The starting design was a 121-residue nanobody set against a DUF4399 domain-containing protein from a Nitriliruptor species. Its structures were predicted and the binding outcomes computed from them; nothing was measured.

Target: MADMDHTDAEDYSIEDQPDDAAARFVSPSDGETVTSPFTVELAADGVELAPVGAPVAGEAHLHVMADIGCYETGELIPGPSDEDEAEGRFHLGDGSDSREIDLEPGTYELCVQLADGIHTAYGDTETITVTVE

Starting nanobody: QVQLVESGGGSVQAGGSLRLSCAASGYIFSADFIAWFRQAPGKGDERVAVIETSTGRTNYADSVKGRFTISQDNAKNTVYLQMNSLKPEDTALYYCASMTIEDNELFINNWGQGTQVTVSS

Here is the predicted structure of the unmutated complex.
Amino acid sequence: MADMDHTDAEDYSIEDQPDDAAARFVSPSDGETVTSPFTVELAADGVELAPVGAPVAGEAHLHVMADIGCYETGELIPGPSDEDEAEGRFHLGDGSDSREIDLEPGTYELCVQLADGIHTAYGDTETITVTVE
Amino acid sequence: QVQLVESGGGSVQAGGSLRLSCAASGYIFSADFIAWFRQAPGKGDERVAVIETSTGRTNYADSVKGRFTISQDNAKNTVYLQMNSLKPEDTALYYCASMTIEDNELFINNWGQGTQVTVSS
Repeated sequence: MADMDHTDAEDYSIEDQPDDAAARFVSPSDGETVTSPFTVELAADGVELAPVGAPVAGEAHLHVMADIGCYETGELIPGPSDEDEAEGRFHLGDGSDSREIDLEPGTYELCVQLADGIHTAYGDTETITVTVE
Repeated sequence: QVQLVESGGGSVQAGGSLRLSCAASGYIFSADFIAWFRQAPGKGDERVAVIETSTGRTNYADSVKGRFTISQDNAKNTVYLQMNSLKPEDTALYYCASMTIEDNELFINNWGQGTQVTVSS
């Protein structure tokens, strides 16, 4: 018999993402001193990394926030705009797990977070402190 | 460029229904997604529903899932938000926006000025 679900577009909710989804830092270590630009190396647990696009359960991309904390589950992470990096938002929208971050000298709290393909924040986060010289 | 104009807002009692329209003056399908947002008094913006224009696939905020339905009518260049089982907490300014993906980034390109929805208890 043919598919009985012929009238509906496929729905998605952020709650369709895995319960154990998490983002974490591989480097730098918490408390590390770095020189700018520096590379963050990140990991995603419980999901596969993918570029921005139509949301797929089990797929995400990474964001890093400097001194603004991570977003609440279900919130939109803003961007892109010319102000993103000045406002402390760094995107890995291609689904990569590393990028360079350029920050003025100072001490920062960096928070890493997953988002679905349309920038809806979710999952467990991690915060580390770095000092930029 | 595309201009977006919302309509269909108004006052209803809790449990009631409303249908919002987002009419585009240009080619709506140049956008990858159309989304409905709402801004309640004293709160930030919440994206409540998204439709992918090429496939008709949808995405909903948990707060509205099962009660709201986003749809598109290609012939009318219009996106709708059917809102059922309305609650007082759904009271907000509702507006639509177009979004595109360029160079692995998600942009909001255009948005309307909004239509007010008020739900009385």

Residues are numbered sequentially along each chain, not by an antibody scheme. The nanobody sat mainly on loops of the target, surrounding the target's I118 with its own F33, R47, V50, N59 and L106. Binder T58 and Y60 formed backbone hydrogen bonds with target Y12, while CDR3 reached target V52, G53, P80, H91, D94 and H119. Each mutant was built from, and compared with, the best design up to that point, called the reference.

With N104Y, in CDR3, the complex was predicted to form more readily. The asparagine had touched only target D94, whereas the tyrosine also lay against P51 and G93. Proline and glycine offer surfaces that suit a flat ring, which probably explains the gain. Elsewhere, binder R47 picked up target L76 and binder N59 slipped off target I118. This mutant became the reference.

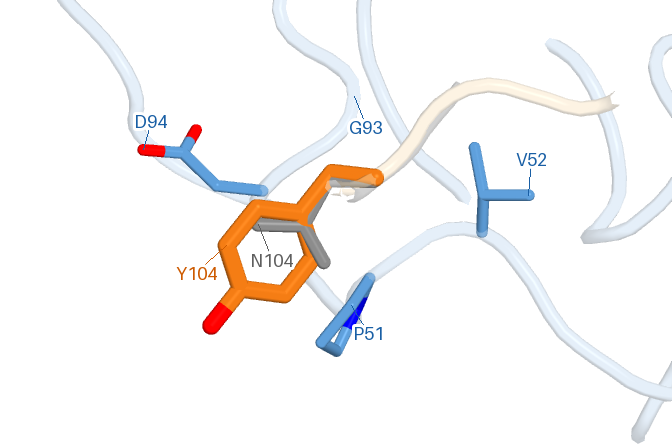
N104Y beside target P51, V52, G93 and D94, with the old side chain gray, the new one orange and target residues blue. Dashes in these pictures mark polar contacts in a single prediction; only those that persist from model to model count as bonds in the text.

For N59V, in CDR2, the computed verdict was a large gain. In the reference the asparagine packed only on target Y12; valine kept that contact and added P55 and I118. A branched hydrocarbon seems a better match than a polar amide for the space among these largely nonpolar side chains. N59V was carried forward.

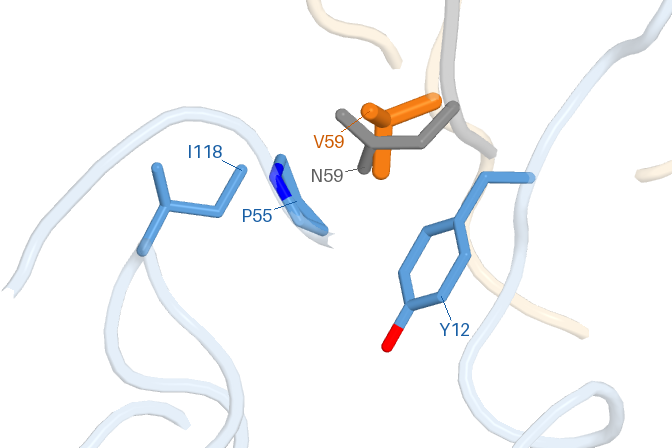
N59V with target Y12, P55 and I118.

The E105A mutant was predicted to lose affinity. This CDR3 glutamate had packed on target P80 and hydrogen-bonded to H91, on a strand of the target. Alanine still reached the proline but could not make the bond, the likely cause of the loss. E105 stayed.

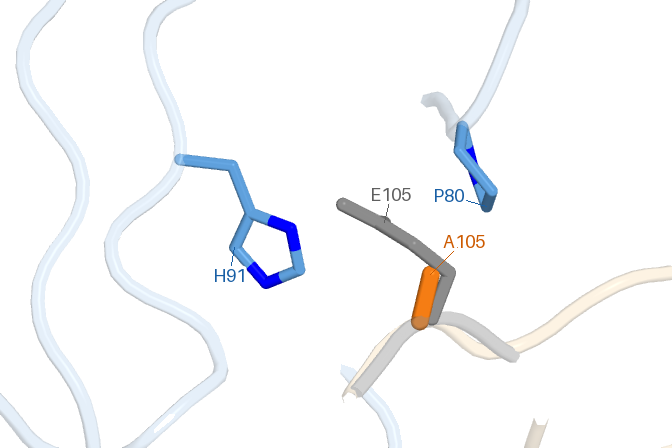
E105A with target P80 and H91.

The modelled affinity of F33V came out far behind the reference. The CDR1 phenylalanine had rested on target A54 and I118, and with valine the nanobody could no longer be placed reliably on the target. Valine is also hydrophobic, so the reach and breadth of the ring presumably mattered. The substitution was dropped.

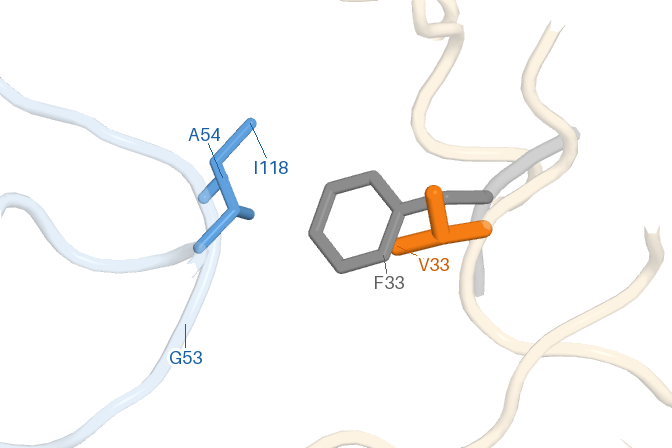
F33V near target G53, A54 and I118.

With F107R, in CDR3, the complex was expected to form far less readily. Arginine packed on target P80, as phenylalanine had, but the backbone hydrogen bond between binder Y60 and target Y12 disappeared. A flexible, charged chain may be a poor replacement for a ring against proline, although the local contacts did not explain so large a loss. F107 remained.

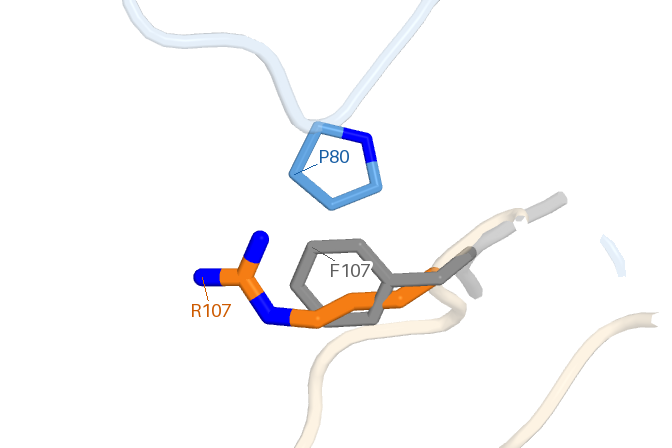
F107R beside target P80.

For F107Y, the computed verdict was neutral. Tyrosine preserved both the aromatic ring and the packing on target P80, and its hydroxyl found no new partner. The reference was unchanged.

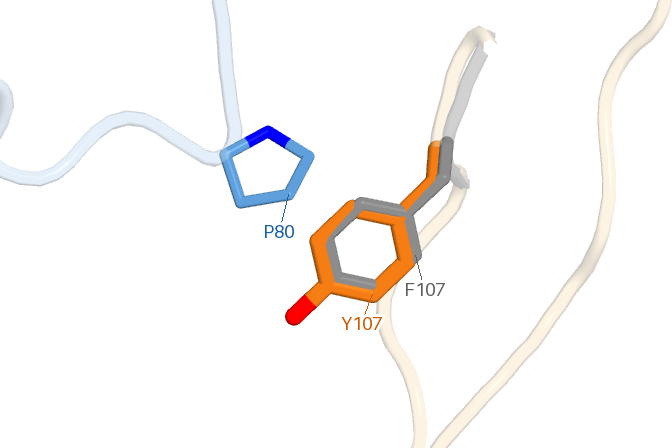
F107Y beside target P80.

The T58R+Y104F+L106G+F107I mutant was predicted to lose affinity. In CDR2, R58 kept the backbone bond to target Y12 and engaged D11 through packing, a backbone hydrogen bond and a salt bridge. CDR3, however, loosened: F104 held target P51 but not G93 or D94, G106 gave up I118 and only brushed V52 and P80, and I107 scarcely met P80. Binder V59 also lost target P55, and binder Y60 lost its hold on target D11 and Y12. The new salt bridge apparently could not offset these losses, though no one substitution could be blamed. None was kept.

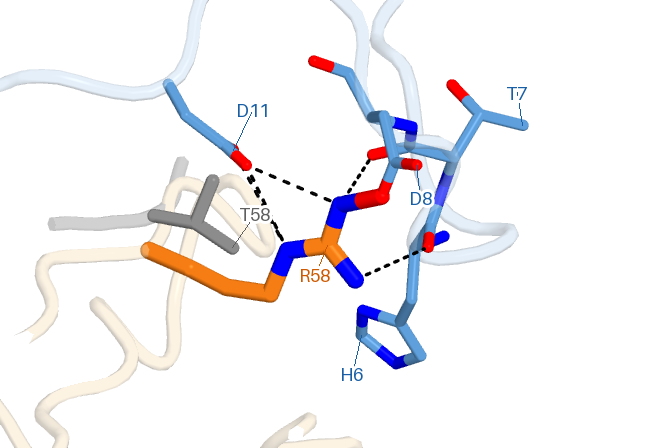
T58R with target H6, T7, D8 and D11.

The modelled affinity of F33V+T55S+T58I+L106N came out far behind, and no dependable binding arrangement emerged. In the reference, binder F33 and L106 had both packed on target I118, T58 had paired with the backbone of target Y12, and T55 had no steady partner. F33V alone had already caused such a collapse, so little could be learned about its companions. The set was discarded.

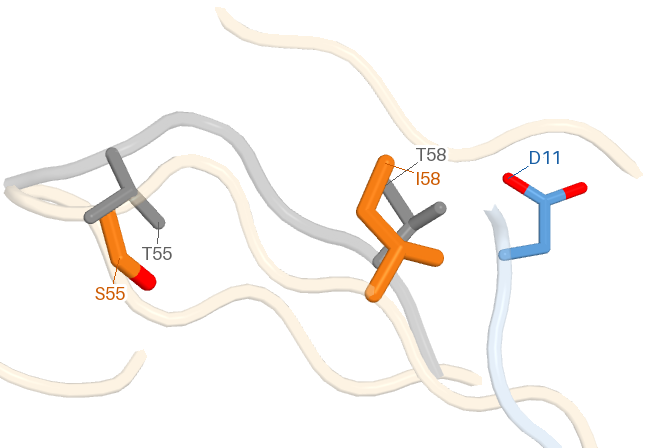
T58I and T55S near target D11, with the mutant laid onto the earlier design's pose.

With E52M, in CDR2, the complex was predicted to form less readily. The glutamate had only grazed target A54, and methionine packed against it, while binder K65 lost a hydrogen bond to target S13. Added nonpolar contact thus did not guarantee a gain, and whether the lost bond was responsible was unclear. The binder kept E52.

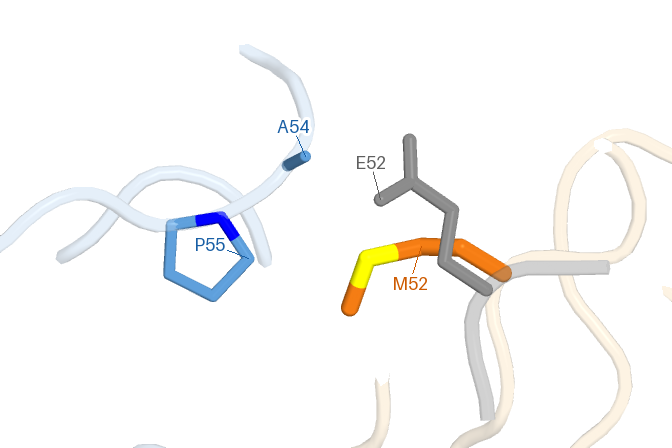
E52M beside target A54 and P55.

For G56R+L106V+F107Y+I108V, the computed verdict was a gain. Where leucine had packed on target I118, V106 lay against V52 and H119, and binder M99 now reached I118. Y107 stayed on target P80, a substitution that had been neutral alone. Positions 56, in CDR2, and 108, in CDR3, had no steady target contact before or after. Repacking around V106 is a plausible explanation, but it was not isolated. All four substitutions entered the reference.

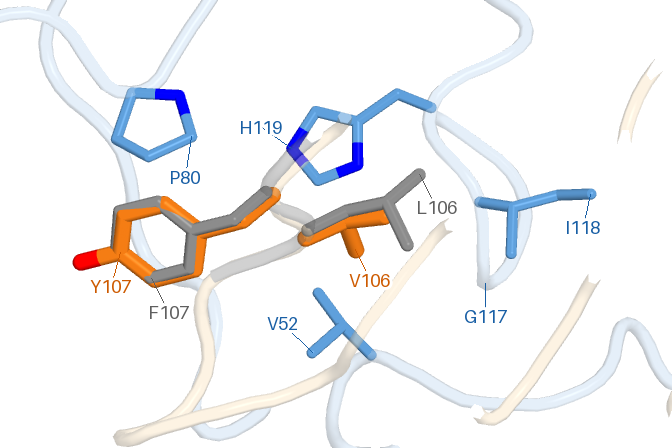
L106V and F107Y with target V52, P80, G117, I118 and H119.

The R57G mutant was predicted to keep the affinity of the reference. This CDR2 arginine had no stable partner despite the acidic target residues nearby, and glycine only skimmed target E10. The positive charge appeared to contribute little, and the reference stood.

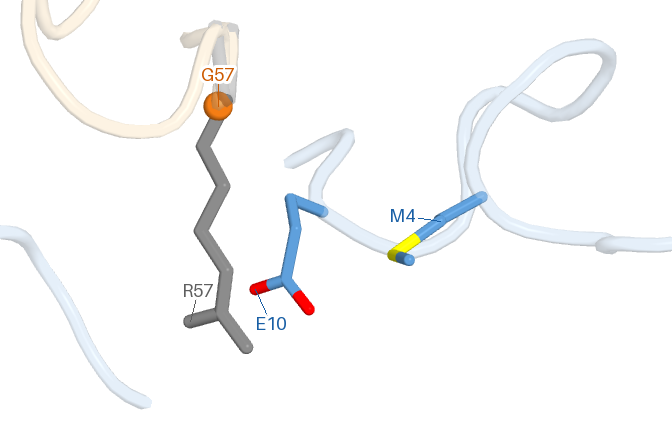
R57G near target M4 and E10.

The modelled affinity of F33H came out far behind. Histidine retained only faint contact with target A54 and I118, on which phenylalanine had packed. Its ring is smaller and more polar; taken with F33V, this suggested that the site needed both size and hydrophobicity. F33 was retained.

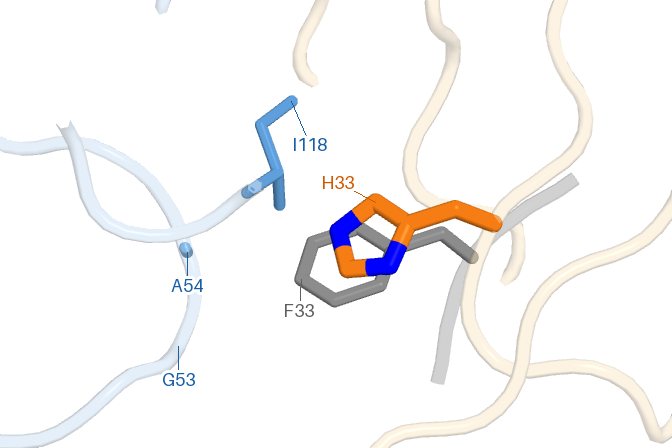
F33H near target G53, A54 and I118.

With E105G, the complex was expected to form less readily. Glycine lost the hydrogen bond to target H91 and made only glancing contact with V52 and P80. At target I118, binder V106 took over from M99. Alanine and glycine had now both fared worse, pointing to the bond that neither could make. The substitution was not adopted.

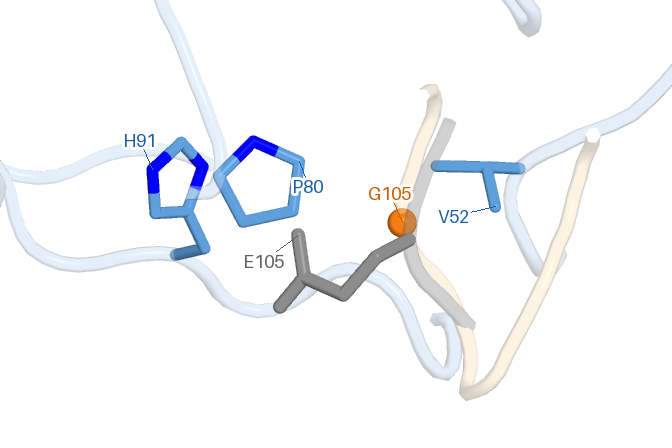
E105G with target V52, P80 and H91.

For T55N, the computed verdict was neutral. Neither polar side chain at this CDR2 position held a lasting contact with the target, so there was apparently little to gain or lose. T55 stayed.

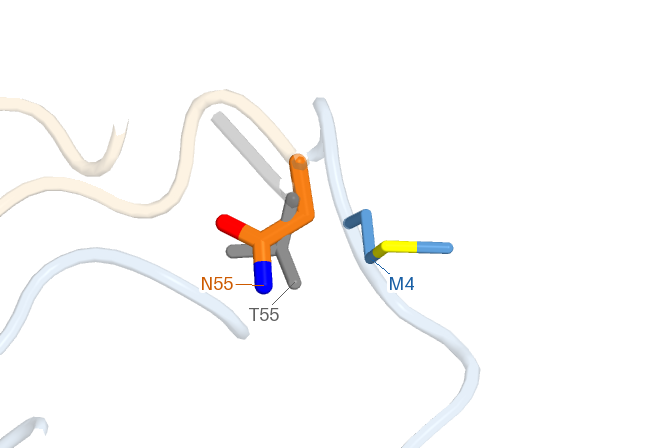
T55N near target M4.

The T58V mutant was predicted to bind about as well as the reference. Valine, similar in shape to threonine but lacking its hydroxyl, traded a hydrogen bond to target D11 for packing on the same residue. The backbone bond to target Y12 survived and may have been the more important interaction. The reference kept threonine.

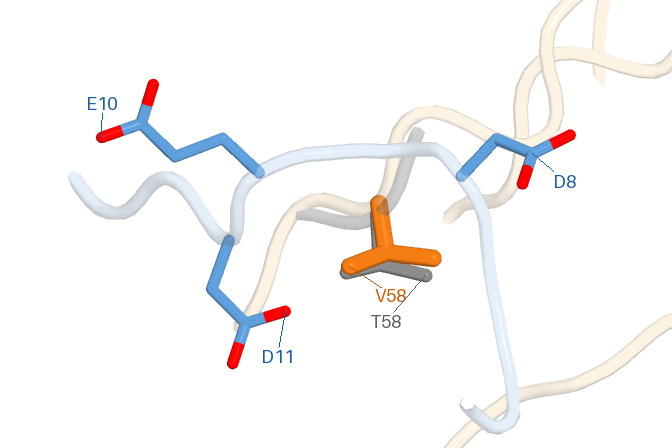
T58V with target D8, E10 and D11.

The modelled affinity of R57K+V59N+V106L+N109D came out behind. K57 gained packing on target A9, and CDR3 position 109 remained without a steady contact. The restored N59 hydrogen-bonded to the backbone of target Y12 but lost P55 and I118, while L106 returned from target V52 and H119 to I118. Binder M99 left target I118, and binder Y60 lost its backbone bond to target Y12. Reversing the favorable N59V probably contributed, although the four effects could not be separated. The mutant was set aside.

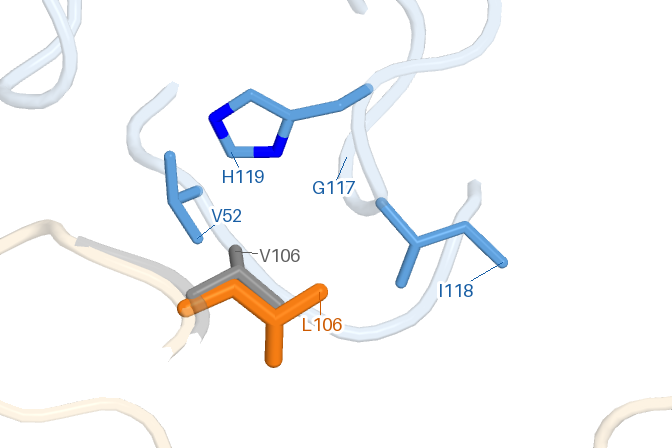
V106L with target V52, G117, I118 and H119.

With V106G, the complex was predicted to form far less readily. Valine had packed on target V52 and H119, whereas glycine hardly touched even P80. The losses extended to the framework, where binder Y60 lost its backbone bond to target Y12, and D62 and K65 came away from target E15 and S13, respectively. Removing the side chain, and perhaps making the loop more flexible, seems to have unsettled the whole pose. V106 remained.

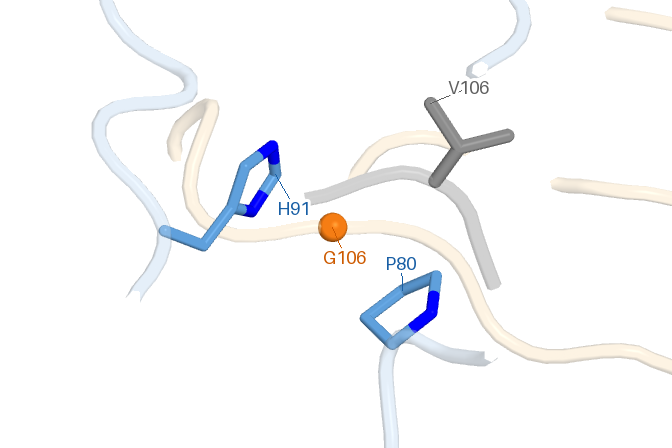
V106G near target P80 and H91, with the old binder laid onto the new pose.

For F33L+R57T+T58S+I101Y, the computed verdict was a large loss. In CDR3, Y101 kept the isoleucine's contacts with target V52 and G53, adding I118 and a hydrogen bond to the backbone of A54. S58 lost the bond to target D11 but paired with the backbone of E10 as well as Y12, and T57 lightly touched target A9, E10 and Y12. L33, however, left target A54 and barely reached I118. Binder Y60, M99 and V106 also lost packing on target D11, I118 and V52, respectively. The earlier results at position 33 made F33L the leading suspect, without isolating it. These substitutions were not kept.

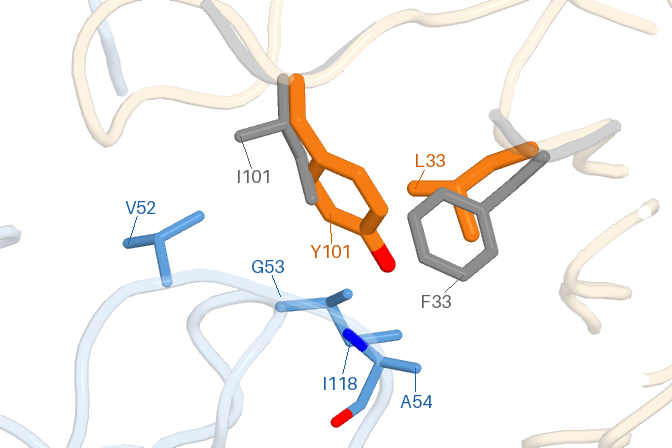
I101Y and F33L with target V52, G53, A54 and I118.

The best design overall was therefore G56R+N59V+N104Y+L106V+F107Y+I108V. Its interface was modelled with confidence, and its predicted binding was far better than that of the starting nanobody.

Final nanobody: QVQLVESGGGSVQAGGSLRLSCAASGYIFSADFIAWFRQAPGKGDERVAVIETSTRRTVYADSVKGRFTISQDNAKNTVYLQMNSLKPEDTALYYCASMTIEDYEVYVNNWGQGTQVTVSS

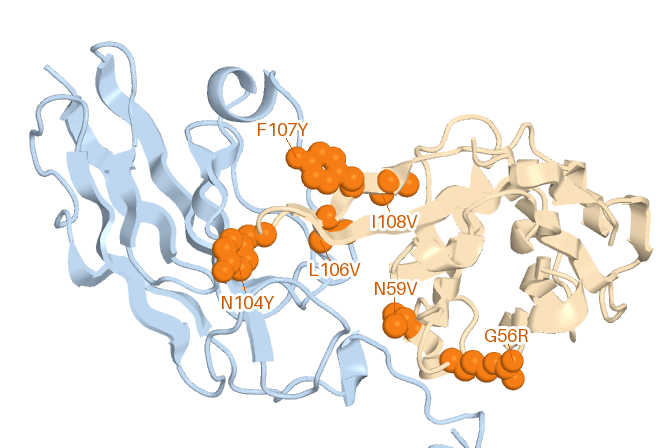
The whole final complex, with the target pale blue, the binder pale orange and side chains that differ from the start as orange spheres.

For this target, the predictions favored close nonpolar packing around its I118 and the loop from P51 to P55. In the binder, that meant phenylalanine at 33, valine at 59 and a hydrophobic side chain such as valine at 106, with R47, V50, M99 and I101 completing the patch. They also favored tyrosine at 104 over target P51, G93 and D94, either phenylalanine or tyrosine at 107 against target P80, and glutamate at 105 to hydrogen-bond with target H91. The best design preserved the backbone bonds from binder 58 and 60 to target Y12, while the side chains at 55, 57 and 58 tolerated the single substitutions tried.

The predictions disfavored a smaller or more polar residue at binder position 33, asparagine at 59, alanine or glycine at 105, glycine at 106, arginine at 107 and methionine at 52. New salt bridges or hydrogen bonds did not rescue the computed affinity of mutants that had given up the central packing.